# Redesigning a nanobody against a fungal RlpA-like protein

The target was the RlpA-like protein double-psi beta-barrel domain-containing protein from *Endocarpon pusillum*, possibly a single domain of it.

Target sequence: MKSTLIFSLVTLLSTTSLAQKFTGGRATFYSPSVGLGSCGETHADSDLVVAGPSSMMPGACGKTVMITNTGTGNGAGNTISAEVVDTCAGCGESDLDLSIGAFDQLTNGDLAAGVATIDSYGSINERISGSTVKS

Starting nanobody, numbered sequentially along the chain: EVQLVESGGGLVQPGGSLRLSCAASGRTSGTKYTGWFRQAPGKGRELVASIFSSGGAIYYPDSVEGRFTISRDNAKRMVYLQMNSLRAEDTAVYYCAAFVRERSGTPSYYWGQGTQVTVSS

The predicted pose of the binder on its target:
């Protein structure tokens, strides 16, 4: 058997998850229980979900974002995990619009803050580069 | 900019009811939601009801759900808070607030001056 061509099936793809970090952004909150989100779903206000800026949304539906409260108010230092499920048209590139439940966790219940300073970190591409995967 | 004026506060016995009104004037474009907050002595401001401009979603924390009802009359630019089954721990200054995200600006609250609610025998 000629094994030279078998080696061509062993194209190695390293999994590279290029995580993007955004610093100095602003978290606000919204109600995902009204209407269909741009990712095609409706969510409860208690679900840990976010709407991302338009610049994030190509390919972001269903991805996880880690969000750290970097402010000085209630919940400073908290980190939460939330799923991207909608588009926030009013958000800048580093901003996120959190479900009420997610903002509640981020701020230890301080919805009167209205805005929290955040850093966020999300994987834009979690897929192994598929044509060369080796095990 | 939006201006908010609360009314309807007062003294009421436990178990009683009170209806607060919030009149909005000025520029209301960009309002994401209007809410009622309360502040008891020595405490921070606590959200007790909100109504979102888009879709009209309503939120209550557990502490008031089933007792308080927020409503809105867009034609009159009014937001109301019906408070039933009042308890001593509901004693606070109640604020109406609008959360505004303008195209070019930092999102922020605009606050009314507050109205006192006292629940006492």
């Amino acid at each position: 058997m000629k094994s030279t061509l078998i080696f061509s099936l062993v194209t190695l793809l390293s999994t590279t998850s290029l995580a993007q970090k955004f610093t100095g952004g602003r978290a606000t909150f919204y109600s995902p229980s009204v209407g269909l989100g741009s990712c095609g779903e409706t969510h409860a206000d208690s679900d840990l979900v976010v709407a991302g800026p338009s610049s994030m949304m190509p390919g972001a539906c269903g991805k996880t974002v880690m969000i750290t409260n970097t402010g000085t108010g209630n919940g400073a230092g908290n980190t939460i995990s939330a799923e991207v499920v909608d588009t926030c048209a009013g958000c800048g590139e580093s901003d996120l619009d959190l479900s009420i439940g997610a903002f509640d966790q981020l701020t230890n219940g301080d919805l009167a803050a209205g805005v929290a300073t955040i850093d966020s970190y999300g994987s834009i591409n979690e897929r192994i580069s598929g044509s060369t995967v080796k095990s | 900019e939006v201006q908010l004026v609360e009314s309807g506060g007062g003294l009421v016995q436990p178990g009683g009811s009170l209806r607060l009104s919030c009149a909005a004037s000025g520029r209301t474009s960009g309002t994401k939601y209007t809410g009622w907050f309360r502040q008891a002595p020595g405490k921070g401001r606590e959200l007790v009801a909100s109504i979102f401009s888009s879709g009209g979603a309503i939120y209550y924390p557990d502490s008031v759900e089933g007792r308080f009802t927020i409503s809105r009359d867009n034609a009159k630019r009014m937001v109301y808070l019906q408070m039933n089954s009042l308890r001593a721990e509901d004693t606070a200054v109640y604020y109406c607030a609008a959360f505004v995200r303008e195209r070019s600006g930092t999102p922020s609250y605009y606050w009314g001056q507050g109205t006192q609610v006292t629940v006492s025998s």

All structures and binding outcomes here were computed, not measured.

## Round 1: Phe52 to Met

Changing Phe52 to Met in CDR2 made the modelled interaction much weaker. The ring had rested against the target's Phe29, Tyr30, Ser31 and Ile100, and the variant found no reliable pose. A flexible methionine probably could not replace a flat ring on this partly aromatic patch.

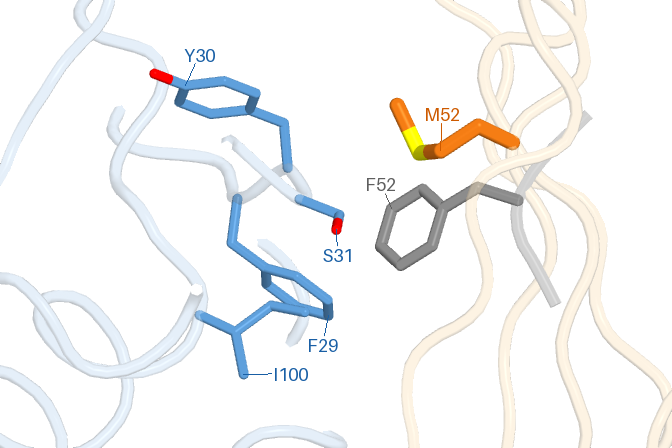
Phe52 to Met beside target Phe29, Tyr30, Ser31 and Ile100, with the old side chain gray, the new one orange and target residues blue. In every panel, a dashed line is a polar contact in that particular model; a bond that most other predictions lack is treated as absent in the text.

## Round 2: Phe52 to Tyr

Phe52 to Tyr underperformed the starting design in silico. Tyrosine kept the contact with target Tyr30 and hydrogen-bonded to the Ser31 backbone, but let go of Phe29 and Ile100. Accommodating the hydroxyl may have shifted the binder, whose Lys32 and Phe99 also lost contacts, outweighing gains elsewhere. Phe52 stayed.

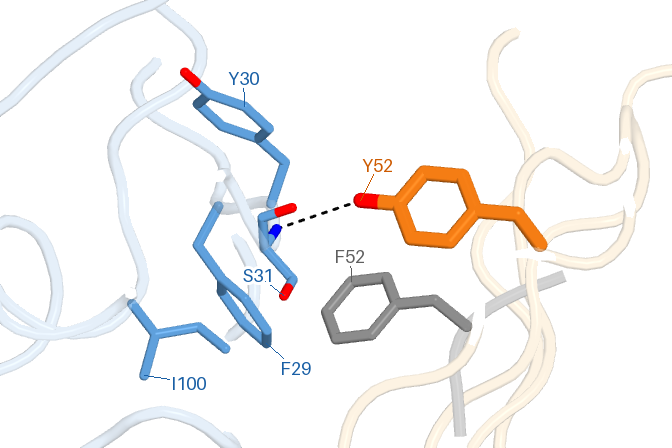
Phe52 to Tyr with target Phe29, Tyr30, Ser31 and Ile100.

## Round 3: Phe99 to Leu and Thr106 to Asp

Two CDR3 substitutions, Phe99 to Leu and Thr106 to Asp, together came out far behind in the prediction. Phe99 had covered the target's Thr28, Gly114 and Val115, while Thr106 only grazed Arg26. The variant could not be placed with confidence, and neither substitution could be blamed individually.

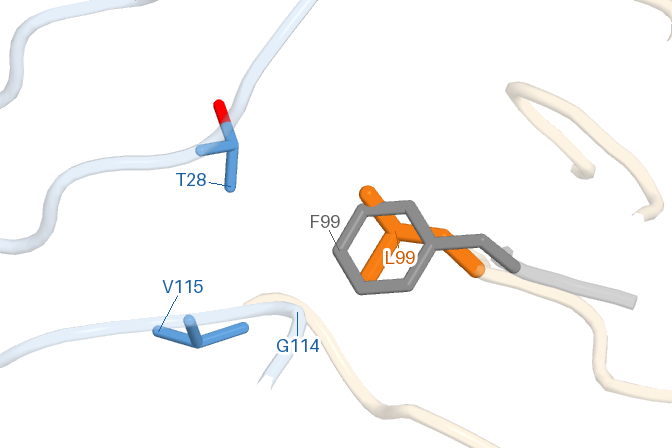
Phe99 to Leu with target Thr28, Gly114 and Val115.

## Round 4: Thr106 to Glu

With Thr106 to Glu, the modelled interface improved, and this design became the running best. Like threonine, glutamate only brushed target Arg26, though a negative charge plausibly suited that positive neighbour. The binder's Arg101 also traded its contacts with target Gly90 for a salt bridge to Asp95, so the benefit may have been partly indirect.

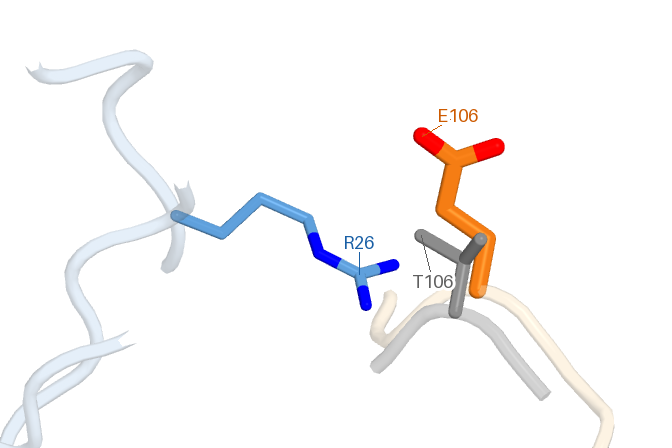
Thr106 to Glu near target Arg26.

## Round 5: Phe99 to Leu

Phe99 to Leu, now on its own, left the nanobody much less likely to bind than the running best, by the model. Leucine still touched target Thr28 but no longer reached Gly114 or Val115. The binder's Tyr109 also lost its hydrogen bond to the backbone of target Leu111, suggesting that positions 99 and 109 influenced each other.

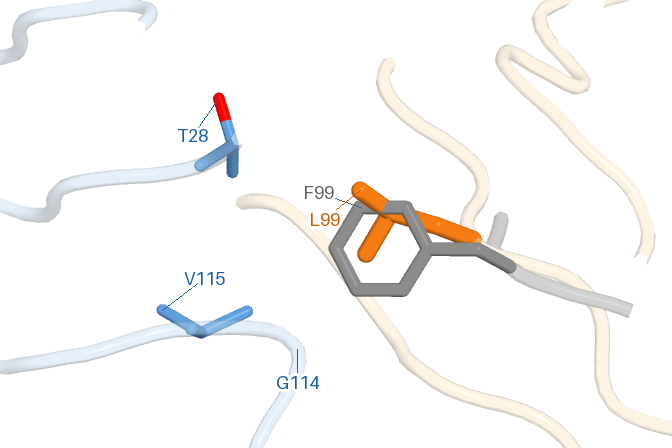
Phe99 to Leu shown against target Thr28, Gly114 and Val115.

## Round 6: Phe99 to Ile and Tyr109 to Thr

The modelled interface deteriorated sharply when Phe99 to Ile was paired with Tyr109 to Thr. Between them, these CDR3 rings had contacted target Thr28 and the stretch from Leu111 to Val115. No convincing pose remained. Both replacements branch close to the backbone and may have fitted this surface poorly, but their effects could not be separated.

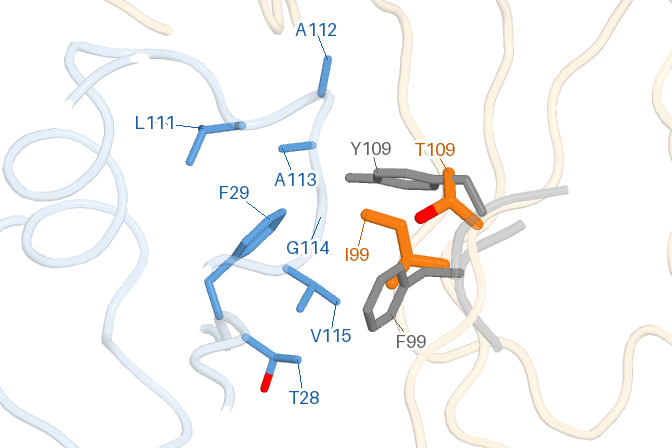
Tyr109 to Thr and Phe99 to Ile with target Thr28, Phe29 and Leu111 to Val115.

## Round 7: Tyr59 to Ile and Arg101 to Asn

Tyr59 to Ile in CDR2, combined with Arg101 to Asn in CDR3, badly underperformed in silico. Tyr59 had leaned on target Ile100. Arg101, although close to the like charge of target Arg26, had hydrogen-bonded to Thr28 and paired with Asp95. Asparagine has neither that reach nor that charge, but either substitution could have caused the loss of a dependable pose.

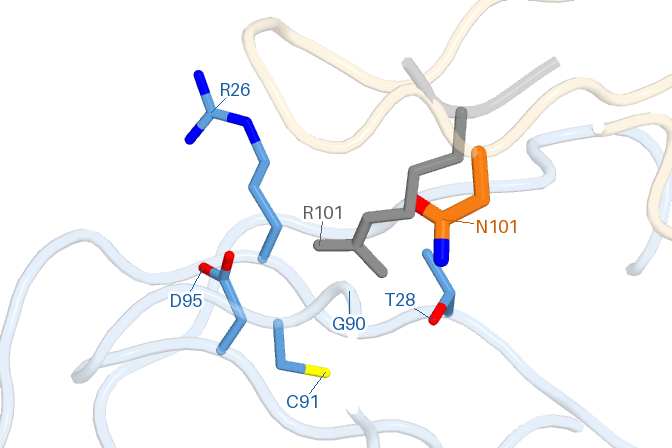
Arg101 to Asn among target Arg26, Thr28, Gly90, Cys91 and Asp95.

## Round 8: Phe99 to His

Phe99 to His made the modelled interaction far weaker. Where phenylalanine had lain across target Thr28, Gly114 and Val115, histidine yielded no settled complex. A ring alone was not enough, probably because imidazole was too polar for this largely nonpolar spot.

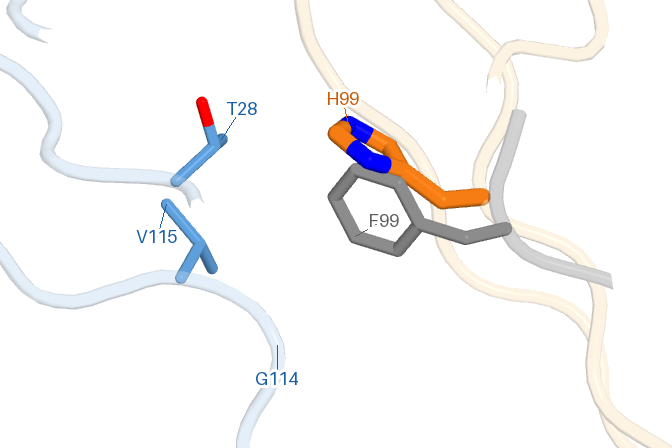
Phe99 to His with target Thr28, Gly114 and Val115.

## Round 9: Ser54 to Arg

Ser54 to Arg in CDR2 came out ahead in the prediction and joined Glu106 in the running best. Serine had made no consistent contact, whereas the long, positive arginine reached Asp86 in a target loop and formed a salt bridge, the likely source of the gain. The binder's Arg101 also recovered its hydrogen bond to the backbone of target Gly90.

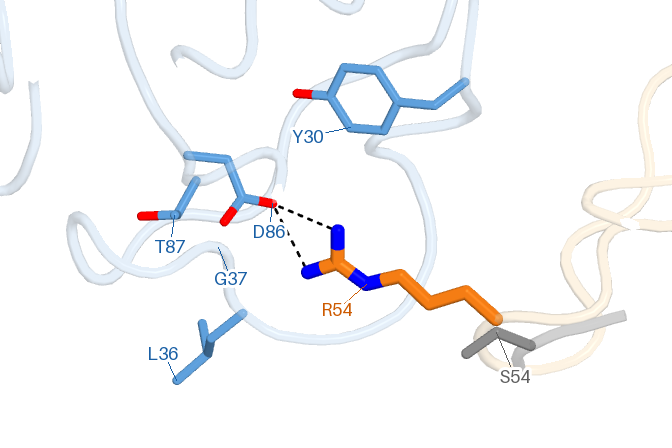
Ser54 to Arg near target Tyr30, Leu36, Gly37, Asp86 and Thr87.

## Round 10: Phe99 to Leu

On the background carrying Arg54, Phe99 to Leu fell far behind in the prediction. Leucine again held only target Thr28, and the binder's Tyr109 again lost its bond to the target's Leu111 backbone. This time Arg101 also gave up its hydrogen bonds to target Thr28 and Gly90, so the disturbance seemed to spread along CDR3.

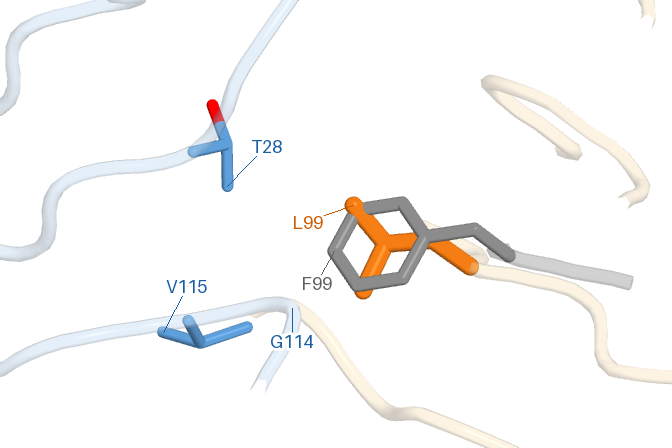
Phe99 to Leu beside target Thr28, Gly114 and Val115.

## Round 11: Lys32 to Pro

By the model, Lys32 to Pro in CDR1 made binding much less likely. Lysine had hydrogen-bonded to target Thr28 and the Phe29 backbone, lain against Tyr30 and formed a salt bridge with Asp97. The variant had no trustworthy pose. Proline offers no charge or hydrogen-bond donor, and it may also have distorted the loop.

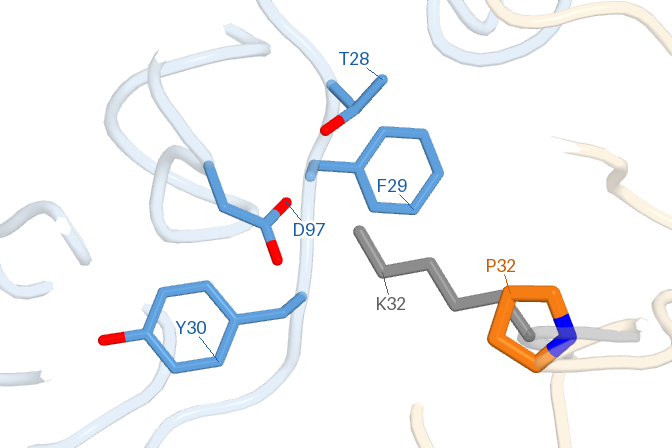
Lys32 to Pro, with the variant laid onto the earlier design's pose, beside target Thr28, Phe29, Tyr30 and Asp97.

## Round 12: Glu106 to Gln

The modelled interaction weakened with Glu106 to Gln. In the running best, glutamate had by now formed a salt bridge with target Arg26, and glutamine reduced this to a hydrogen bond. The binder's Arg101 also lost its hold on target Cys91 and Asp95. Since the two side chains are nearly the same shape, the charge was probably what mattered.

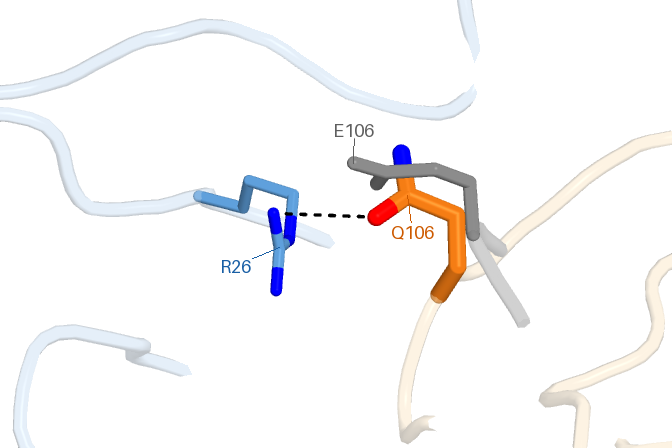
Glu106 to Gln beside target Arg26.

## Round 13: Arg101 to Leu

Arg101 to Leu underperformed by a wide margin in silico. Arginine had hydrogen-bonded to target Thr28 and the Gly90 backbone, rested on Gly90 and Cys91, and paired with Asp95. Leucine kept no lasting contact. Those polar interactions were apparently worth much more than relief from any repulsion by target Arg26.

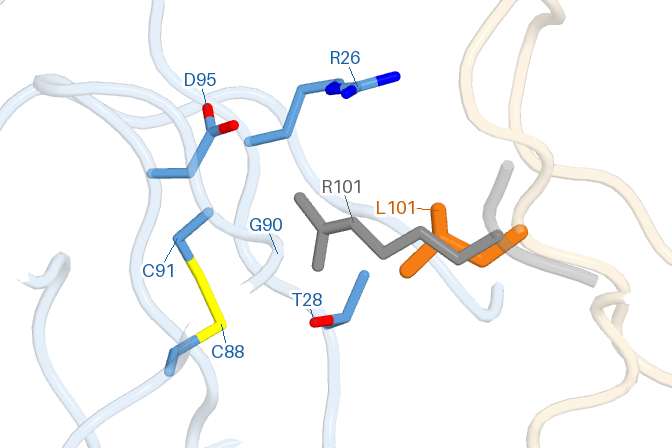
Arg101 to Leu among target Arg26, Thr28, Cys88, Gly90, Cys91 and Asp95.

## Round 14: Tyr59 to Leu and Tyr109 to Phe

Together, Tyr59 to Leu and Tyr109 to Phe caused the modelled interface to deteriorate severely. Tyr59 had touched target Asp45 and Ile100, while Tyr109 had bonded to the Leu111 backbone and covered Ala112 and Gly114. The pair removed a ring at one site and hydroxyls at both, but with no credible pose, the damaging loss could not be identified.

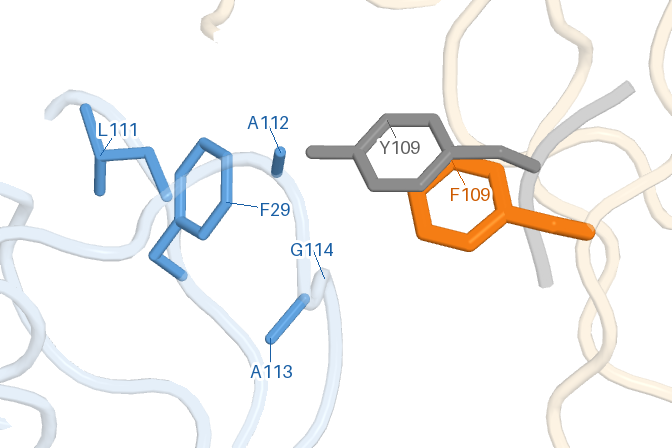
Tyr109 to Phe with target Phe29, Leu111, Ala112, Ala113 and Gly114.

## Round 15: Tyr59 to His

Tyr59 to His came out behind in the prediction. Histidine preserved the contact with target Ile100 but lost Asp45. The smaller ring was presumably too short to span both, and the running best kept its tyrosine.

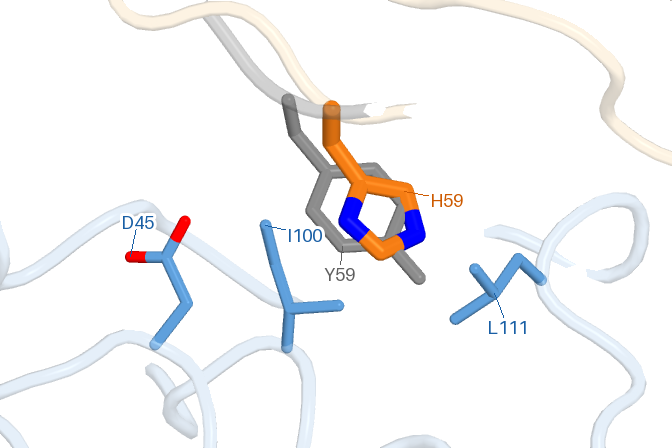
Tyr59 to His with target Asp45, Ile100 and Leu111.

## Round 16: Phe99 to Leu and Tyr109 to Leu

Phe99 to Leu together with Tyr109 to Leu outperformed the running best in silico, and both were kept. Leu99 contacted target Thr28 and Gly114, while Leu109 only skimmed Ala112, Ala113 and Gly114, giving up the tyrosine's hydrogen bond. Arg101 lost its bond to target Gly90, but the binder's framework made new contacts, Phe37 with target Leu111 and Trp111 with target Ala112.

Leu99 alone had done poorly on this same background, so Leu109 reversed its effect. Perhaps shrinking both side chains let the framework settle closer to the target's helix. Leu109 was never tried alone, so its value without Leu99 remained unknown.

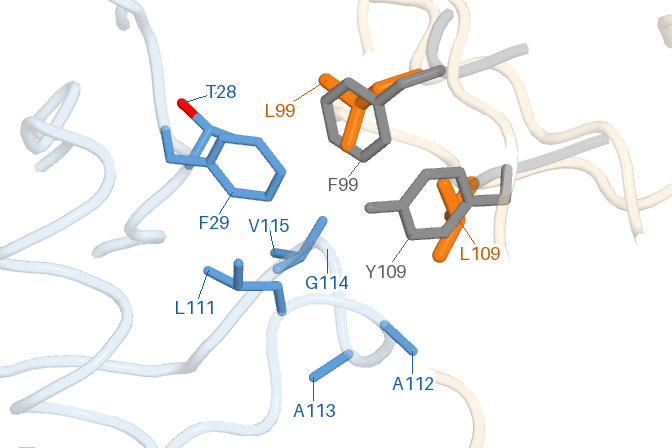
Tyr109 to Leu and Phe99 to Leu with target Thr28, Phe29 and Leu111 to Val115.

## The final design

The design from round 16 was the overall best, with a confidently modelled interface and a large predicted advantage over the start. It carried Ser54 to Arg, Phe99 to Leu, Thr106 to Glu and Tyr109 to Leu.

Final sequence: EVQLVESGGGLVQPGGSLRLSCAASGRTSGTKYTGWFRQAPGKGRELVASIFSRGGAIYYPDSVEGRFTISRDNAKRMVYLQMNSLRAEDTAVYYCAALVRERSGEPSLYWGQGTQVTVSS

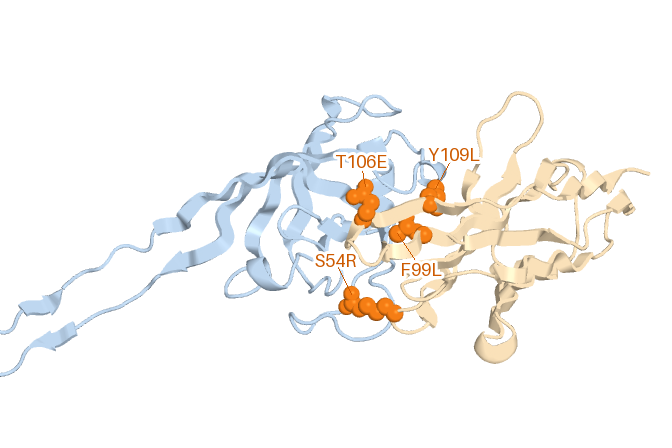
The whole final complex, with the target pale blue, the binder pale orange and side chains that differ from the start as orange spheres.

## What this target wants from a binder

The predictions favored nonpolar packing supported by matched charges. On the binder, that meant phenylalanine at 52 against target Phe29, Tyr30 and Ile100, and tyrosine at 59 spanning Asp45 and Ile100. Long, charged side chains supplied the salt bridges: Lys32 to target Asp97, Arg54 to Asp86, Arg101 to Asp95 and Glu106 to Arg26.

Binder positions 99 and 109 were best treated as a pair. Phenylalanine with tyrosine was workable, but two leucines were preferred, with framework Phe37, Leu47 and Trp111 meeting the target's helical Leu111 and Ala112.

The predictions argued against Leu or His at 99 while Tyr109 remained, Ile99 with Thr109, Met or Tyr at 52, and smaller residues at 59. They also disfavored proline at 32 and removing the charge at 101 or 106.